User: The target is a DUF736 domain-containing protein.

Target sequence: MSTIGTFIRAGDIYTGTLLTLTLNVTVNIVPTDRNSDQGPDYRIYWGSVDCGAAWKRTNEAGRECLSVKIDDPAFPHPIYASLYPDDEPGLFNLVWKRPKG

Starting nanobody (VHH) sequence: QVQLVESGGGMVQPGGSLRLSCAASGFTLDNGVSHWVRRAPGKGPEWVSTIILELNIKSYADSVEGRFTISRDNAKNTLYLQMNSLKPEDTALYYCAKTVVTRTGPGIAYWGQGTQVTVSS

Reply: Every structure and binding outcome discussed here comes from computational prediction rather than measurement.

User: Numbering each chain sequentially, label the binder variant with S to Y at position 59 as a predicted gain, loss, or neutral for binding.

Reply: A large loss. In CDR2, S59 only grazes target D12 and I13, and with tyrosine the binder cannot be placed reliably. The ring may be awkward here, but there are no new contacts to judge by. The starting design remains the reference.

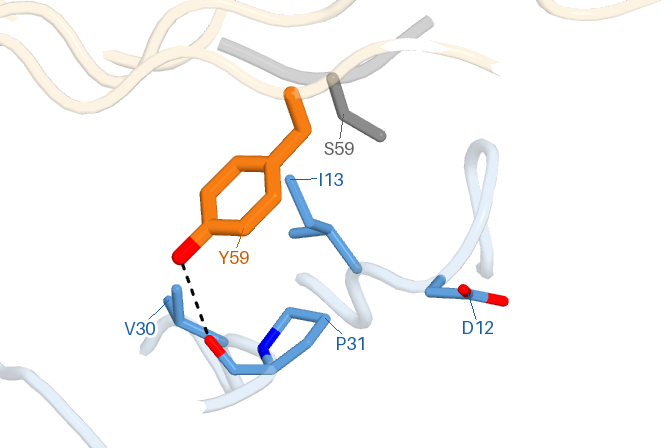
S to Y at binder position 59, with the old side chain gray, the new one orange, and target D12, I13, V30 and P31 blue. Throughout, dashed lines are the polar contacts of just the one model drawn; the text follows the consensus of the predictions, so the two can differ.

User: Is the variant with G to R at position 105 worth pursuing for binding?

Reply: Yes, it is predicted to bind better. G105 in CDR3 has no lasting contact, whereas arginine forms a salt bridge with target E88. The benefit could come from that pairing or simply from replacing a flexible glycine. This variant becomes the reference.

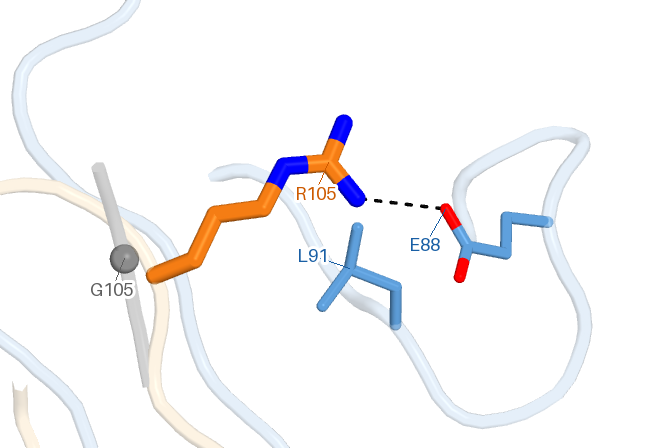
G to R at position 105, beside target E88 and L91.

User: Up, down, or flat: how does I to L at position 108 affect predicted binding?

Reply: Down. I108 in CDR3 rests against target I8, which leucine hardly reaches. Both are hydrophobic and equal in size, so the difference probably lies in their branching. The reference keeps isoleucine.

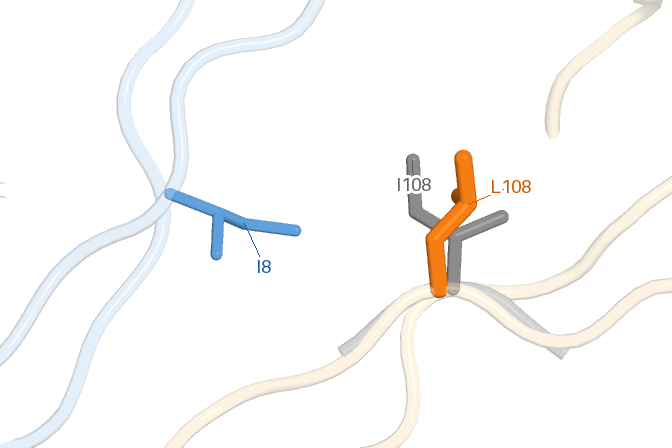
I to L at position 108, beside target I8.

User: Does the variant with I to Y at position 57 outperform the reference?

Reply: No, they are predicted to bind alike. I57 in CDR2 touches target V30. Tyrosine keeps that contact, adds target D12, I13 and P31, and hydrogen-bonds to D12. Elsewhere some contacts form, while binder W47 loses target A10 and binder T99 loses target T15, so the changes may cancel. The reference stands.

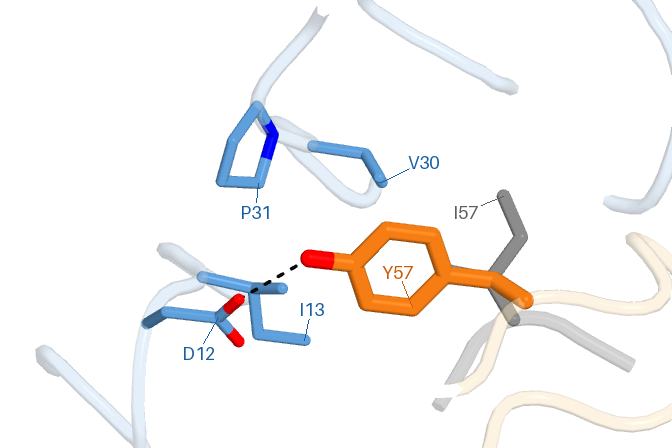
I to Y at position 57, with target D12, I13, V30 and P31.

User: Would I to Y at position 52, with E to Q at position 54, be expected to raise or lower binding?

Reply: Neither; binding likely stays about the same, and neither substitution is kept. In CDR2, I52 contacts target I13 and N28. Tyrosine trades I13 for target V30 and Y45, and hydrogen-bonds to target N28 and the G47 backbone. Binder position 54 touches G47 whether charged or neutral. The added hydrogen bonds bring no evident net benefit.

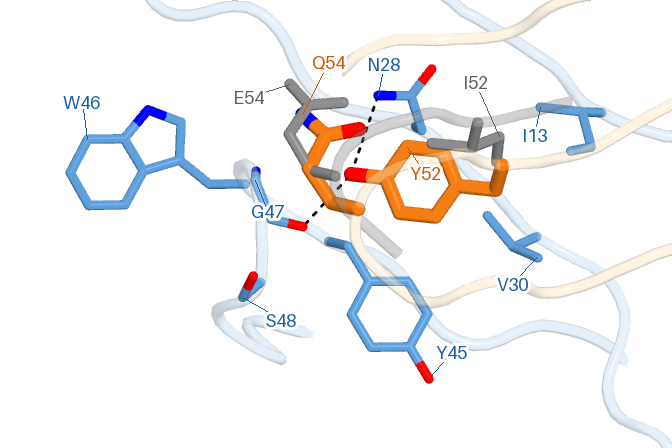
I to Y at position 52 and E to Q at position 54, with target I13, N28, V30, Y45 and G47.

User: Label G to Y at position 107 as gain, loss, or neutral.

Reply: A predicted gain, making this the reference. Glycine and tyrosine at this CDR3 position both just brush target I8, so the contacts do not explain it. Replacing glycine might steady the loop.

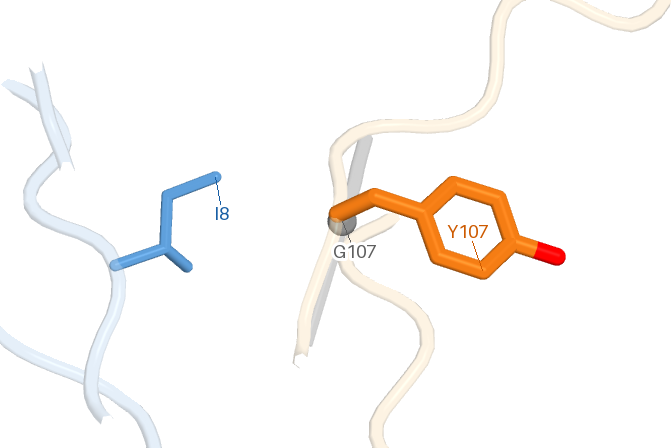
G to Y at position 107, near target I8.

User: On this reference, is S to Y at position 59 worth pursuing?

Reply: No, it is predicted to bind worse, so serine stays. S59 skims target I13, while tyrosine lies against target I13, V30 and P31 and hydrogen-bonds to the P31 backbone. However, binder I52 loses target N28, suggesting that accommodating the ring disturbs neighbouring packing.

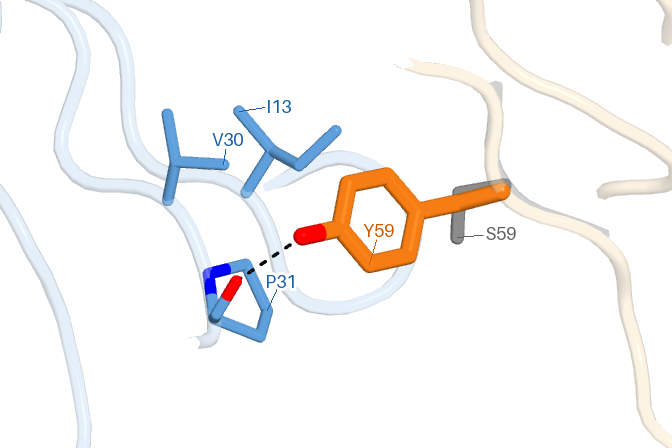
S to Y at position 59, with target I13, V30 and P31.

User: Up, down, or flat for S to D at position 59 together with I to T at position 108?

Reply: Down, in the prediction, and both are set aside. Where serine grazes target I13, aspartate hydrogen-bonds to the backbone of target D12 but brings two negative charges close. The smaller, more polar T108 nearly loses target I8. Either repulsion or lost packing could be responsible.

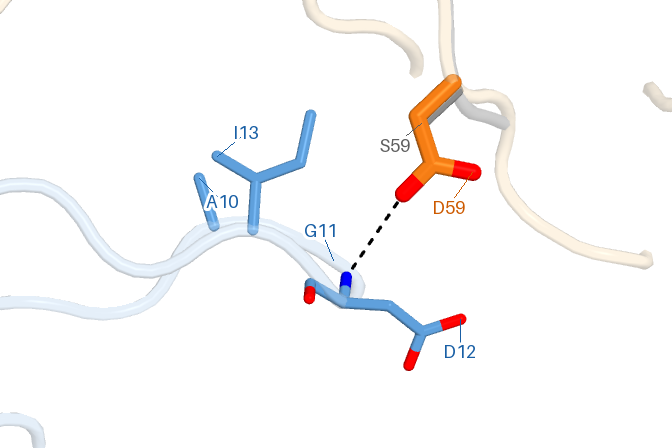
S to D at position 59, with target A10, G11, D12 and I13.

User: Does R to N at position 105 outperform the reference?

Reply: No, their modelled binding is similar. Arginine pairs with target E88 and leans on target L91; asparagine only skims those and target T6, while binder V101 picks up target T17. The salt bridge therefore seems dispensable, and the earlier gain may owe more to replacing glycine. R105 stays.

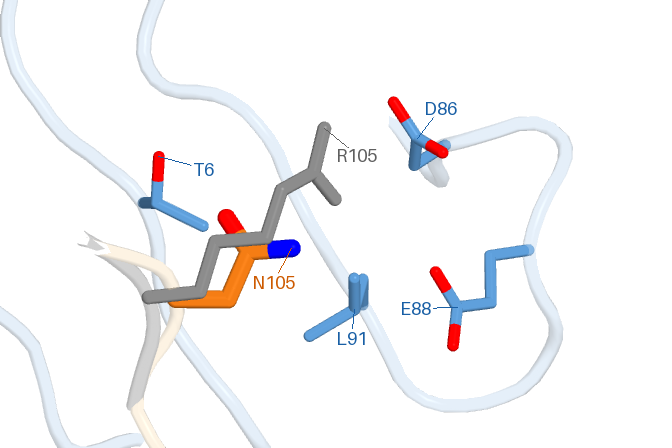
R to N at position 105, with target T6, D86, E88 and L91.

User: Would S to M at position 34, with I to Y at position 57, be expected to raise or lower binding?

Reply: Raise it, most likely, and both enter the reference. Position 34 in CDR1 has no stable target contact before or after. Y57 keeps target V30, adds target I13 and hydrogen-bonds to target D12. Binder S59 also bonds to D12 and binder V33 meets I13, though binder W47 loses target A10. Y57 alone is neutral on an earlier reference, so M34 may help indirectly, but no variant isolates it.

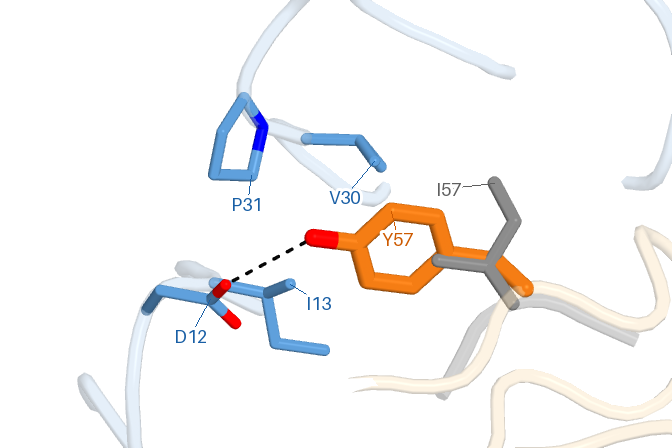
I to Y at position 57, beside target D12, I13, V30 and P31.

User: Label P to F at position 106 as gain, loss, or neutral.

Reply: A large predicted loss. P106 in CDR3 nestles against target T6, F7 and I8, while phenylalanine holds no consistent contact. Binder Y107 gains I8, but binder T50, T99 and V101 lose target I13, T15 and T26 respectively. Proline's compact, rigid ring probably shapes the loop to fit this strand, and it is retained.

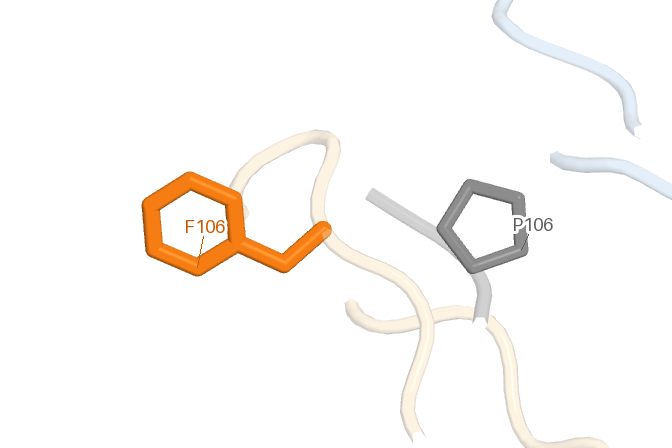
P to F at position 106, with the old binder laid onto the new pose and no target residue close enough to draw.

User: Is T to K at position 50 worth pursuing?

Reply: No, it is predicted to bind far worse. T50 in CDR2 sits against target I13, and the lysine variant yields no trustworthy arrangement of the complex. A long, charged side chain plausibly fits poorly by that hydrophobic residue. Threonine stays.

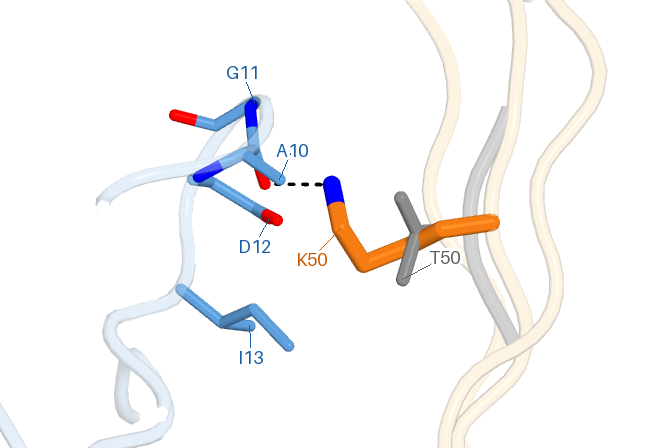
T to K at position 50, with target A10, G11, D12 and I13.

User: Up, down, or flat for T to L at position 104?

Reply: Flat, as modelled. Either residue at this CDR3 position makes only glancing contact with target T6, so the added hydrophobic surface apparently goes unused. The reference is unchanged.

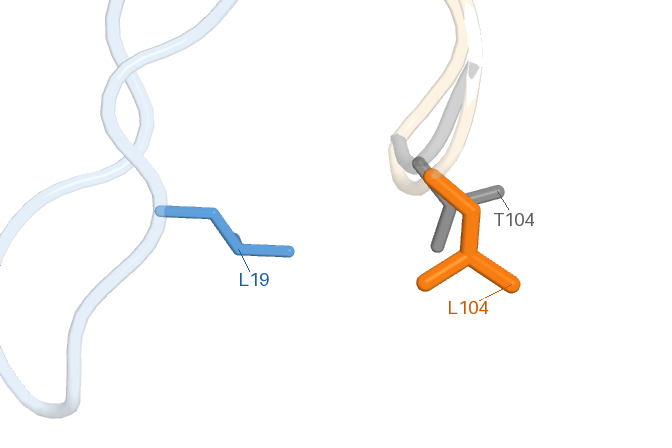
T to L at position 104, near target L19.

User: Does V to Y at position 33, with T to Y at position 50, outperform the reference?

Reply: No, it is predicted to underperform badly. V33 in CDR1 and T50 in CDR2 both touch target I13, and with two tyrosines no dependable pose emerges. Crowding is a reasonable guess, though neither substitution can be blamed alone. Neither is kept.

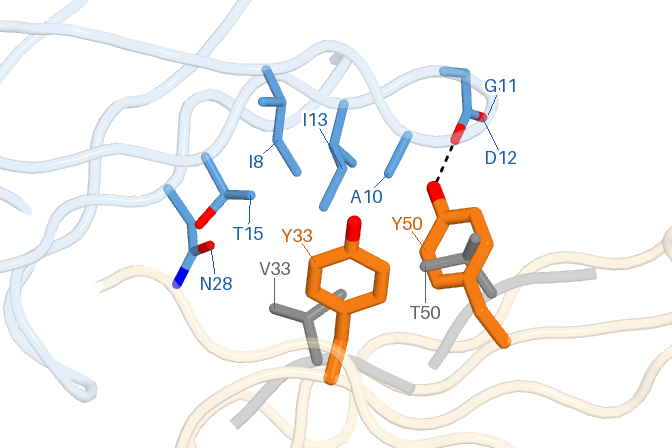
V to Y at position 33 and T to Y at position 50, with target residues including I8, I13, T15 and N28.

User: Would V to I at position 101, with I to M at position 108, be expected to raise or lower binding?

Reply: Neither; it likely changes little, so the reference holds. In CDR3, I101 keeps target T26 and exchanges target T17 for G16. M108 gives up close contact with target I8, only brushing it and A10. Binder W47 and T99 gain target A10 and I8, perhaps compensating, while binder V33 and I52 lose target I13 and V30.

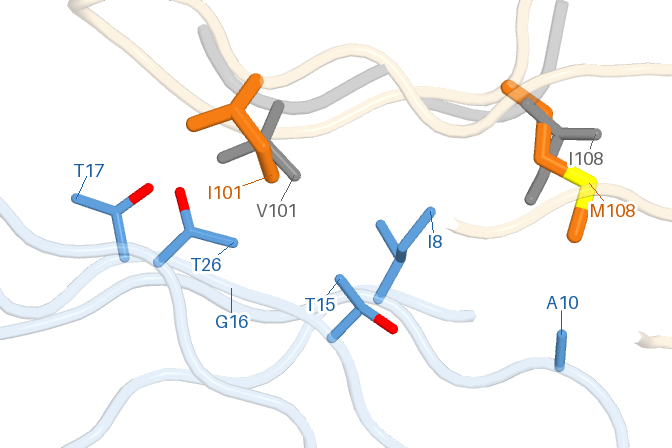
V to I at position 101 and I to M at position 108, with target I8, A10, G16, T17 and T26.

User: Label I to L at position 52 as gain, loss, or neutral.

Reply: A predicted loss, so isoleucine stays. I52 now spans target I13, N28 and V30, whereas leucine holds only N28. Binder T50 and I108 also lose target I13 and I8, despite new contacts elsewhere. Moving the branch point seems to unsettle the wider fit.

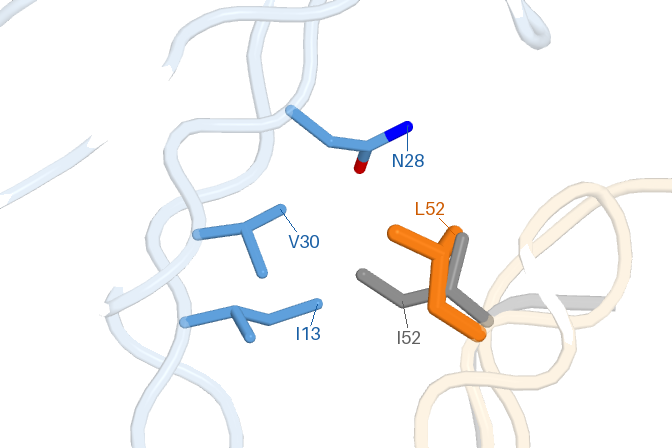
I to L at position 52, with target I13, N28 and V30.

User: Which design ranks best overall, and what does this target want from a binder?

Reply: The best carries S to M at position 34, I to Y at position 57, G to R at position 105 and G to Y at position 107. It is predicted to bind far better than the start, with a confidently modelled interface.

Its sequence: QVQLVESGGGMVQPGGSLRLSCAASGFTLDNGVMHWVRRAPGKGPEWVSTIILELNYKSYADSVEGRFTISRDNAKNTLYLQMNSLKPEDTALYYCAKTVVTRTRPYIAYWGQGTQVTVSS

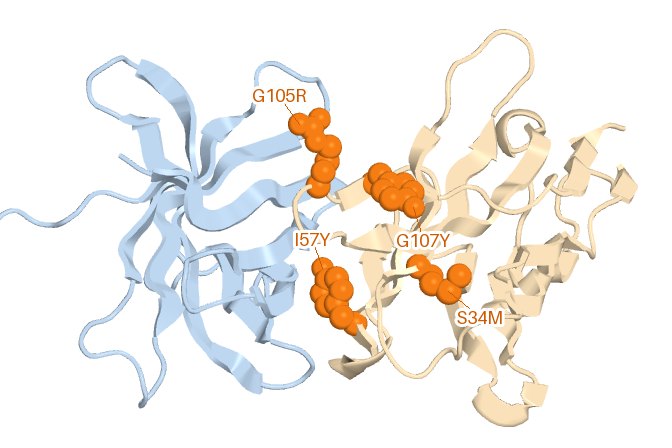
The whole final complex, with the target pale blue, the binder pale orange and side chains that differ from the start as orange spheres.

The predictions favor compact side chains fitted against the target's strands. Binder V33, T50 and I52 gather around target I13, P106 covers target T6 to I8, and I108 also meets I8. Binder T99, V101 and T102 extend the interface over target T15, T17 and T26, while binder E54 and L55 cover target Y45, G47 and S48. The hydroxyl-bearing Y57 and S59 offer hydrogen bonds to target D12.

They also favor arginine or asparagine at binder position 105, tyrosine over glycine at 107, and M34 paired with Y57. They disfavor lysine at 50, paired tyrosines at 33 and 50, tyrosine at 59, phenylalanine at 106, D59 combined with T108, and even the conservative change to leucine at 52 or 108.